Reading the interface between a minibinder and a cyclic nucleotide-binding domain protein

Target, a cyclic nucleotide-binding domain-containing protein from Bacilli: MQVPKYLAQKFPEIGEHWATLQDLFMPKHVAAGETLLLEGDVATELLIIRRGGLRLWHSSRGRDITLQFFFENQMVSSFESFYLDQPSGFSIESFEETDVLMLSKADFRRIQQRYPTIEPAITRFVCERFIAYRNIFFTQLQDSPVERYQRLATDEPEILDRVPLRLVASYLGITPVSLSRIRTRLKAAQWTAGENGEI

Starting binder, 86 residues: MVTLEELLEELREIKENAKNMGDEEVREKLRKLVEKLRSHVEAVGDDELEDRYNEISELVNGKGNLMFVLDAVEMFIEVLIDMSER

The predicted pose of the binder on its target:
């Protein structure tokens, strides 16, 4: 089994000792739309995406609210649940056919105890995730739906290329129909710019 | 009953061949295609989607830029496919 690039990059000691550690990482295949963690359950595993993608989402009164998308080589869990042994505030599900490596909490703790550089690396990872969350929160407060879509197209084009439109709408905090209207309006601006600006 | 995926491919063929067709021929093909979408829209049963369908129908029957209308119909079919898979 080949070491995930993200793990080797962020956790050099895992990469260095991969031959010894790889048997702790259990492969799992899931179809699109499969739940890997249900909201309200306690997370017992870290997930590393080998192929495909996962989303973190929450249901409130039948409304689907997507918090984040993750793609190949990313490490995913409900870290609040995983670290604090509390029910998760969100679900994790695949949005396409996905292969993950699963690492149990017990095995993660054994790796952490054996390799002292893991704890500082985890601290950095958590801080980076917090900053990403803060930035998402700011865009929800500051930007119109059109601006959020444009920022998404600029900063995270892989989401628009790979994620079903319904889930993109969920991530932007709008309906799929509103997303269709926004896309149409922005396409119209391209036609107008092409007629006037490309002379 | 024609699938939404078949209708999307039909739309894309119209877009590719639009230069070889007169504007009214393109509009007529679009009207027929949009009529075929109606049963699919009704099957989803979403009020906002139905409102958008009516907007799309008005665009097709209007006098606006045909490439814009073709793009609008394509994007509508894509959303309809996505909403129909749930």
């Amino acid at each position: 089994m080949q070491v995930p690039k993200y793990l080797a990059q962020k956790f050099p000691e895992i990469g260095e000792h991969w031959a010894t550690l790889q048997d702790l990482f259990m492969p799992k295949h899931v179809a699109a739309g499969e739940t890997l963690l249900l909201e309200g359950d306690v997370a017992t595993e870290l997930l590393i995406i080998r192929r495909g993608g996962l989303r973190l989402w929450h249901s409130s009164r039948g409304r689907d609210i997507t918090l984040q998308f993750f793609f190949e080589n990313q490490m995913v869990s409900s870290f609040e649940s995983f670290y604090l042994d509390q029910p998760s505030g969100f679900s994790i599900e695949s949005f396409e056919e996905t292969d993950v490596l699963m690492l149990s909490k017990a095995d993660f703790r054994r790796i952490q105890q054996r390799y002292p550089t893991i704890e500082p690396a985890i601290t950095r990872f958590v801080c980076e995730r917090f900053i990403a969350y803060r930035n998402i929160f700011f865009t929800q407060l500051q930007d119109s739906p059109v601006e959020r879509y444009q920022r998404l197209a600029t900063d995270e084009p892989e989401i628009l290329d790979r994620v079903p439109l319904r889930l993109v709408a969920s991530y932007l905090g709008i309906t799929p129909v509103s997303l269709s209207r926004i896309r149409t309006r922005l396409k119209a601006a391209q036609w107008t710019a092409g007629e006037n600006g490309e002379i | 009953m024609v699938t939404l995926e078949e209708l999307l491919e039909e739309l894309r063929e119209i877009k590719e061949n639009a230069k070889n067709m007169g504007d009214e021929e393109v509009r007529e093909k679009l009207r027929k295609l949009v009529e075929k979408l109606r049963s699919h829209v009704e099957a989803v049963g979403d009020d906002e989607l139905e409102d958008r369908y009516n907007e799309i129908s008005e665009l097709v029957n209007g006098k606006g830029n045909l490439m814009f209308v073709l793009d609008a119909v394509e994007m509508f079919i894509e959303v309809l496919i996505d909403m129909s898979e749930r």

The site is mostly helical and lies near the target's C-terminus. It combines basic residues (Arg166, Arg181, Arg183, Arg185, Lys187), small polar ones (Thr175, Ser178, Ser180, Thr184) and nonpolar ones (Leu165, Pro176, Val177, Ala188, Trp191). The binder meets it mainly with helices 3 and 4. Below, residues numbered above 86 are the target's, and the rest are the binder's.

All structures and binding outcomes here come from computation, not experiment. Each candidate is built on and compared with the baseline, the best design up to that point.

Candidate 1. Is binding preserved, improved or reduced following R52Y? Prediction: improved. On binder helix 3, Arg52 lies against target Val177 and Arg181 and hydrogen-bonds to Thr184. Tyrosine keeps these contacts and adds packing and hydrogen bonds with Ser180, including its backbone. The neutral ring probably also relieves repulsion from Arg181. R52Y enters the baseline.

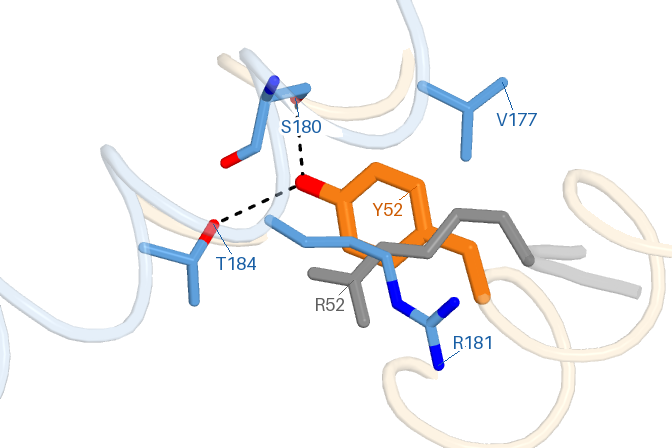
R52Y with target Val177, Ser180, Arg181 and Thr184, showing the old side chain in gray, the new in orange and target residues in blue. In every panel, a dashed line is a polar contact in that particular model; the text counts only contacts that most of the models share.

Candidate 2. Does E48Q/D82S hurt binding? Prediction: yes, it does. Glu48 on helix 3 hydrogen-bonds to target Thr175 and Ser178, whereas glutamine only grazes them. On helix 4, serine gives up Asp82's contact with Arg166. Either loss could be responsible, and the baseline stays.

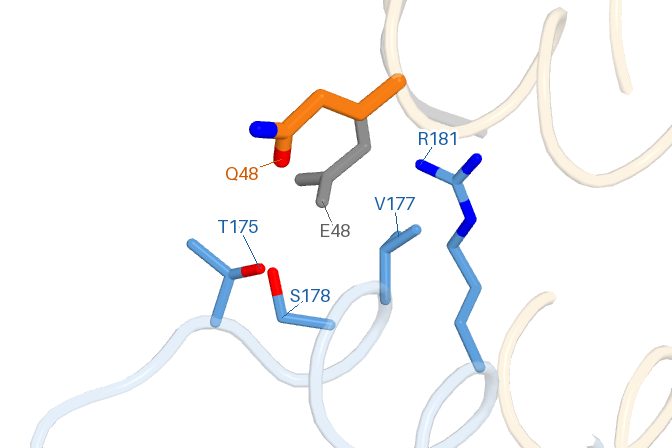
E48Q beside target Thr175, Val177, Ser178 and Arg181.

Candidate 3. How would Y52W/N65Y change engagement with the target? Prediction: it weakens greatly, and no reliable bound arrangement emerges. Tryptophan is bulkier than Tyr52 and lacks its hydroxyl, so it may fit poorly by target Ser180 and Thr184. The other mutation replaces loop residue Asn65, which touches Trp191 and hydrogen-bonds to Glu195. Neither is kept.

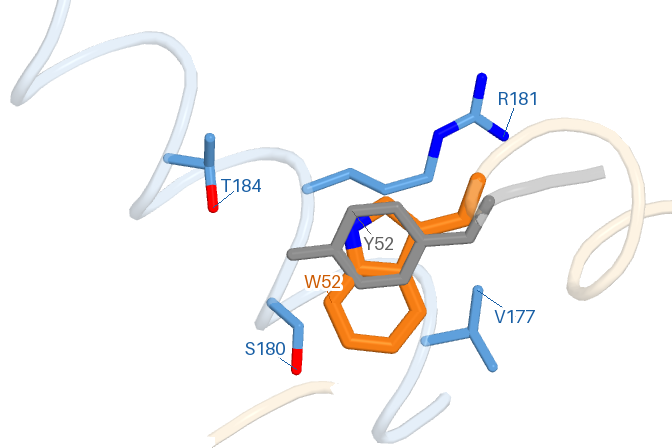
Y52W beside target Val177, Ser180, Arg181 and Thr184.

Candidate 4. Should E55R/D82K be considered a downgrade? Prediction: yes, a large one, with the binder's placement left uncertain. Glu55 on helix 3 forms a salt bridge with target Arg181, and Asp82 rests against Arg166. Both mutations put positive charge near an arginine, making repulsion a plausible cause.

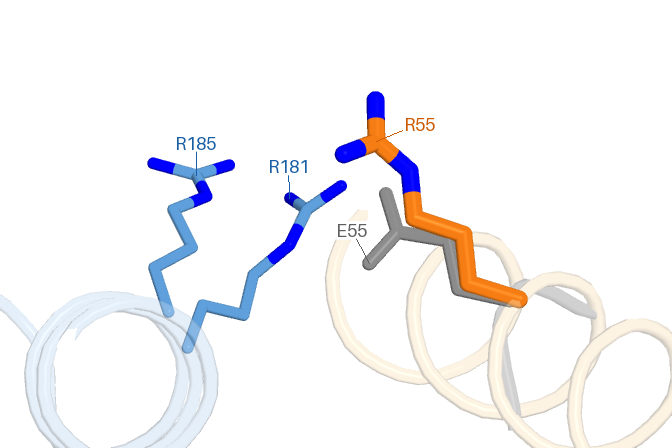
E55R, overlaid on the baseline pose, with target Arg181 and Arg185.

Candidate 5. What is the binding consequence of Y52K/F76Y? Prediction: sharply reduced binding, without a dependable model of the complex. Lysine removes the Tyr52 ring and returns positive charge to the vicinity of target Arg181. Phe76 on helix 4 only brushes Ser180, so position 52 is the likelier cause, though it is not isolated.

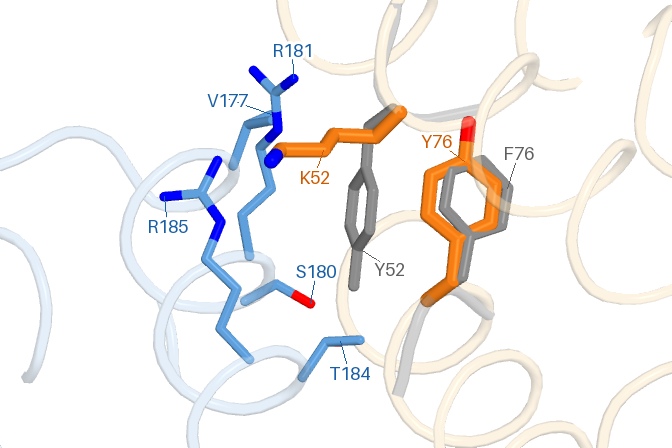
Y52K/F76Y, overlaid on the baseline pose, with target Val177, Ser180, Arg181 and Thr184.

Candidate 6. Does D71N preserve, improve or reduce binding? Prediction: it reduces binding. Asp71 on helix 4 forms a salt bridge with target Lys187. Asparagine, similar in size but neutral, holds no lasting contact, and binder Met67 and Asp82 also slip from their partners. This single mutation suggests that the negative charge matters.

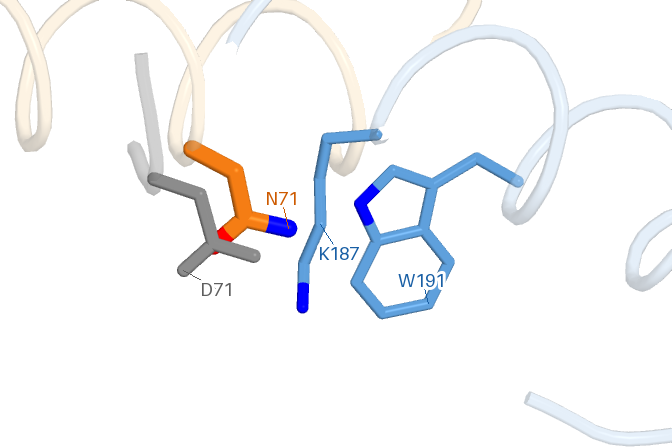
D71N beside target Lys187 and Trp191.

Candidate 7. Does D51R/R86Q hurt binding? Prediction: no, binding is essentially unchanged. Asp51 on helix 3 hardly reaches target Arg181, and arginine there brings like charges together. Meanwhile, glutamine at the binder's C-terminus removes a similar pairing with Arg166. The effects may cancel, or both positions may matter little. The baseline stays.

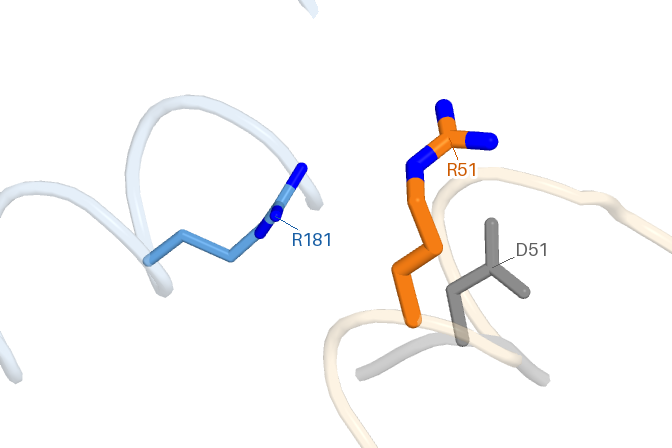
D51R beside target Arg181.

Candidate 8. How would Y52T/N65M alter engagement? Prediction: it weakens greatly, leaving no trustworthy docking arrangement. Threonine has a hydroxyl but is probably too short to bridge target Val177, Ser180 and Thr184 as Tyr52 does. Methionine is also a poor substitute for Asn65 as a hydrogen-bond partner of Glu195.

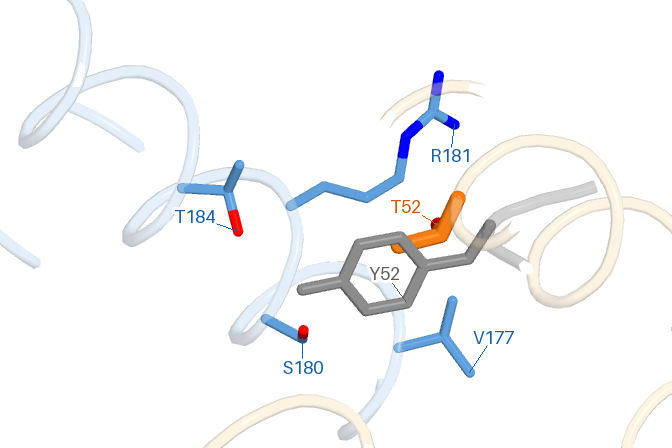
Y52T beside target Val177, Ser180, Arg181 and Thr184.

Candidate 9. Is E48Y/N65A a step down from the baseline? Prediction: yes, a downgrade. Tyr48 lies against target Val177, Ser178 and Arg181 and still hydrogen-bonds to Ser178, but Glu48's bond to Thr175 is gone. Ala65 touches Trp191 but loses the bond to Glu195. The added ring contacts apparently do not repay these and other nearby losses.

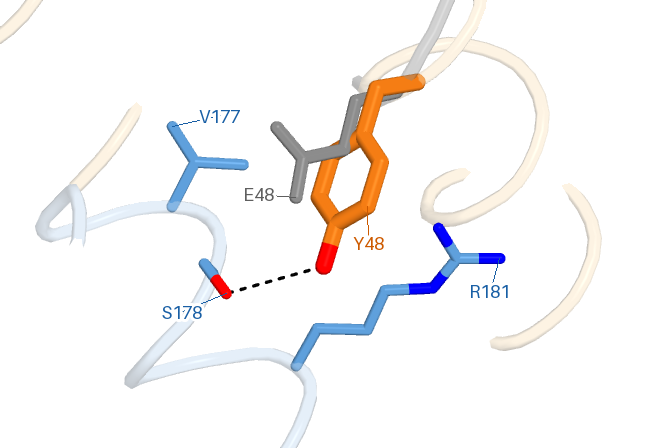
E48Y, with the earlier binder overlaid on the new pose, beside target Val177, Ser178 and Arg181.

Candidate 10. What does A72Q/M75D mean for binding? Prediction: reduced binding. On helix 4, Gln72 gains a hydrogen bond to target Thr184, while Tyr52 loses its own. Met75 stretches across Arg183, Thr184 and Lys187, but the short, charged aspartate makes no stable contact. The lost packing may outweigh the new bond.

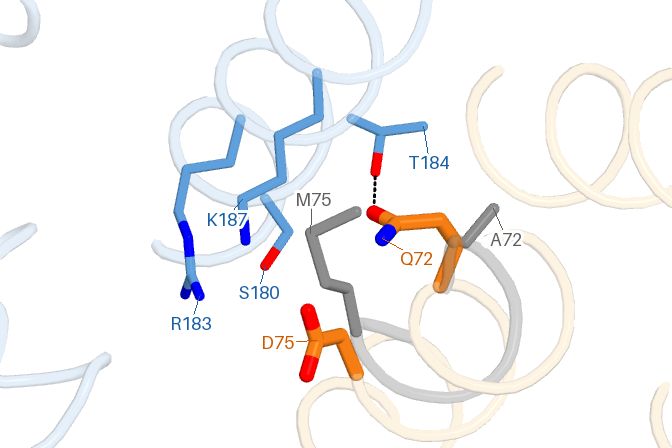
A72Q/M75D beside target Ser180, Arg183, Thr184 and Lys187.

Candidate 11. Is binding preserved, improved or reduced following E48F/L49N? Prediction: greatly reduced, with no convincing placement of the binder. Phenylalanine cannot reproduce Glu48's hydrogen bonds to target Thr175 and Ser178. Next door, polar asparagine replaces a leucine that rests on Val177. Both plausibly loosen this end of helix 3.

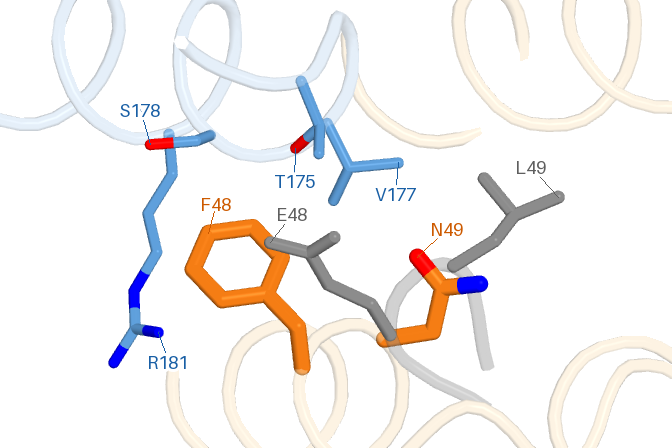
E48F/L49N beside target Thr175, Val177, Ser178 and Arg181.

Candidate 12. Does Y52R/M75D hurt binding? Prediction: yes. Arg52 hydrogen-bonds to target Ser180 and Thr184, but loses tyrosine's packing against Ser180 and again faces Arg181. This time Asp75 forms a salt bridge with Arg183, yet methionine's broad contact disappears. One new charge pair seems insufficient compensation.

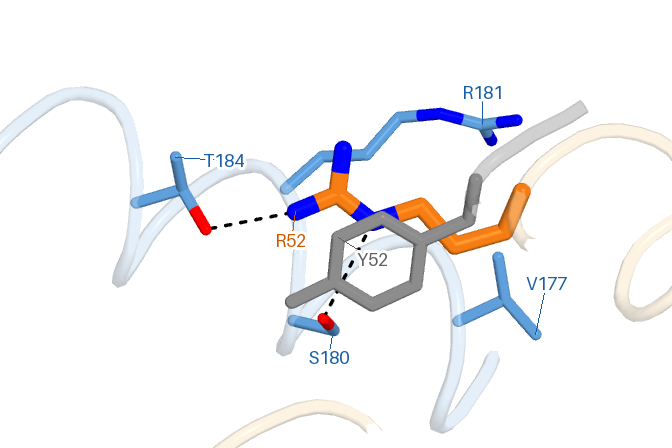
Y52R beside target Val177, Ser180, Arg181 and Thr184.

Candidate 13. How would A72F change engagement? Prediction: it weakens engagement. Ala72 scarcely meets target Thr184, while phenylalanine covers both Thr184 and Ala188. However, binder Phe68 loses those same partners, and Met67 leaves Trp191. The new ring appears to crowd out a neighbor that already does the job.

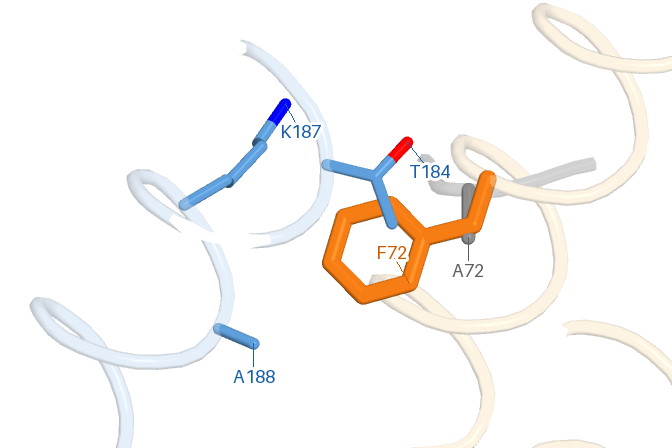
A72F beside target Thr184, Lys187 and Ala188.

Candidate 14. Would M75F/F76A count as a downgrade? Prediction: yes. Phe75 keeps methionine's contacts with target Ser180, Arg183, Thr184 and Lys187, and Ala76 grazes Ser180 just as Phe76 does. Asn65 loses its bond to Glu195, but salt bridges appear elsewhere, so the contacts do not readily explain the result.

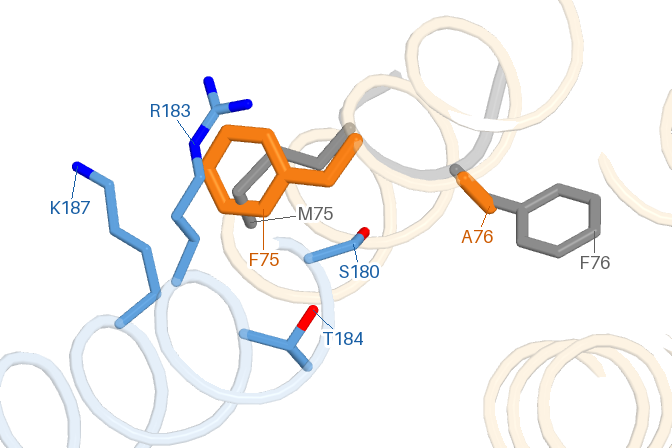
M75F/F76A beside target Ser180, Arg183, Thr184 and Lys187.

Candidate 15. What is the binding consequence of L59Y/S84A? Prediction: enhanced binding. Leu59 on helix 3 has no lasting target contact, but the longer tyrosine reaches Thr184 and Ala188 while Phe68 stays engaged. Position 84 on helix 4 holds no contact before or after. Tyr59 is thus the likelier contributor, though not tested alone. Both mutations join the baseline.

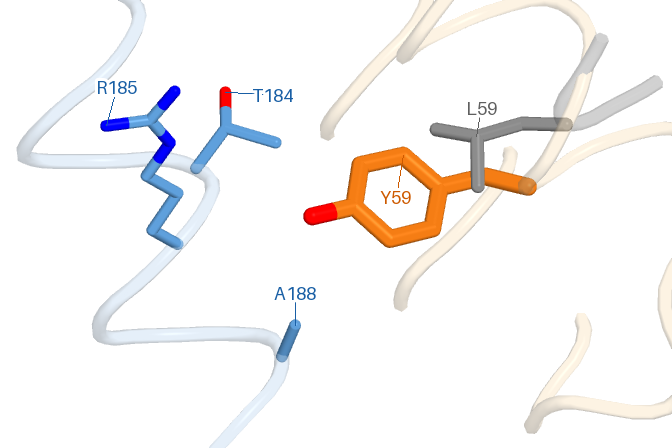
L59Y beside target Thr184, Arg185 and Ala188.

Candidate 16. Does E48D/Y52W preserve, improve or reduce binding? Prediction: it reduces binding sharply, and the bound arrangement becomes uncertain. Aspartate keeps Glu48's charge but may fall short of target Thr175. Tryptophan again removes the Tyr52 hydroxyl near Ser180 and Thr184. Its presence in two heavy predicted losses is suggestive, although both include another mutation.

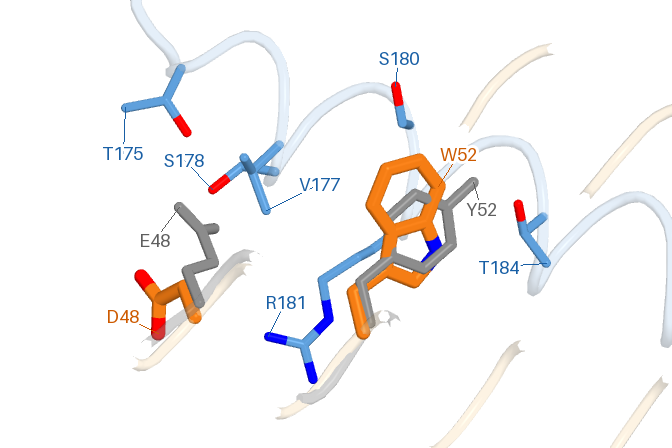
E48D/Y52W beside target Thr175, Val177, Ser178, Ser180, Arg181 and Thr184.

Candidate 17. Does Y52R/M75Q hurt binding? Prediction: yes, severely. Arg52 keeps a hydrogen bond to target Thr184 but loses Ser180 and brings like charge close to Arg181. Gln75 touches and hydrogen-bonds to Arg183, yet gives up methionine's contact with Thr184. Binder Glu55 also loses a salt bridge to Arg185. These losses probably add up.

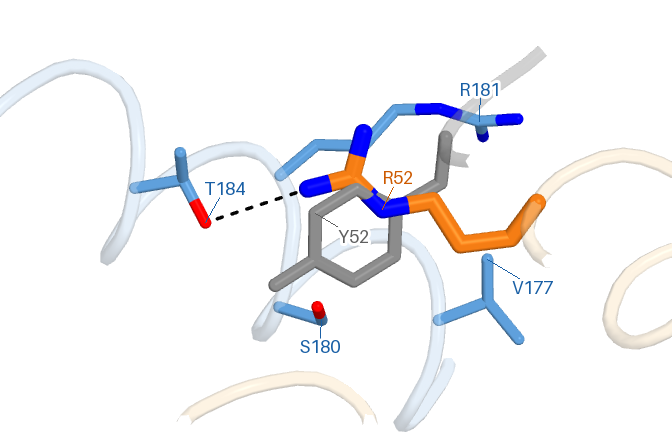
Y52R among target Val177, Ser180, Arg181 and Thr184.

Candidate 18. How would M1G/D82L change engagement? Prediction: it strengthens engagement. Leu82 retains aspartate's contact with target Arg166 and adds Pro176, probably because a nonpolar side chain suits the proline ring and the arginine's hydrocarbon stem. Position 1 has no stable target contact either way, so leucine is the more plausible source of the gain. Both mutations are carried forward.

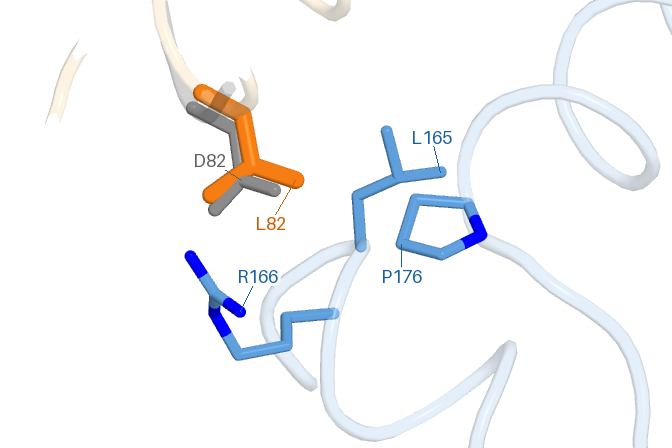
D82L beside target Leu165, Arg166 and Pro176.

The best design overall is candidate 18, which carries M1G/R52Y/L59Y/D82L/S84A. It is predicted to bind far better than the start, with a confidently modelled interface.

Final binder: GVTLEELLEELREIKENAKNMGDEEVREKLRKLVEKLRSHVEAVGDDELEDYYNEISEYVNGKGNLMFVLDAVEMFIEVLILMAER

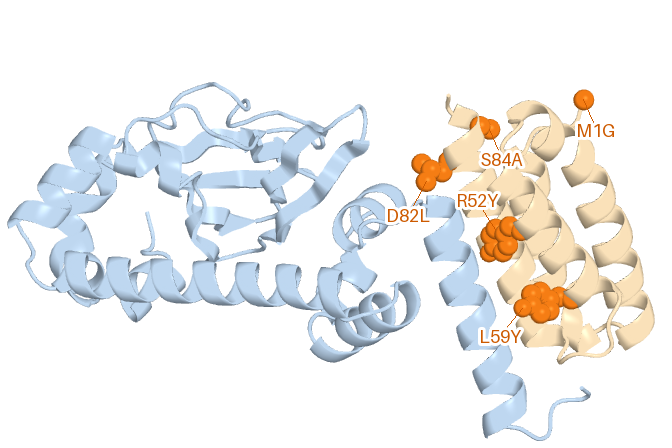
The whole final complex, with the target pale blue, the binder pale orange and side chains that differ from the start as orange spheres.

What does this target want from a binder? On helix 3, the predictions favor Tyr52, whose ring and hydroxyl suit the target surface formed by Val177, Ser180, Arg181 and Thr184. They also favor Glu48 for hydrogen bonds to Thr175 and Ser178, Leu49 against Val177, acidic Glu55 facing Arg181 and Arg185, and Tyr59 over Thr184 and Ala188.

On helix 4, they favor acidic Asp71 opposite Lys187, flexible Met75 across Arg183 and Thr184, and nonpolar Leu82 by Arg166 and Pro176. Binder Asn65, Met67 and Phe68 gather around target Trp191, while Val79 and Met83 cover Val177.

The predictions discourage replacing Tyr52, neutralizing Asp71 or putting a bulky ring at 72. With less certainty, because these mutations come in pairs, they also discourage replacing Glu48, positive charge at 55 or 82, and polar residues at 75. A new contact seems most useful when its neighbors keep theirs.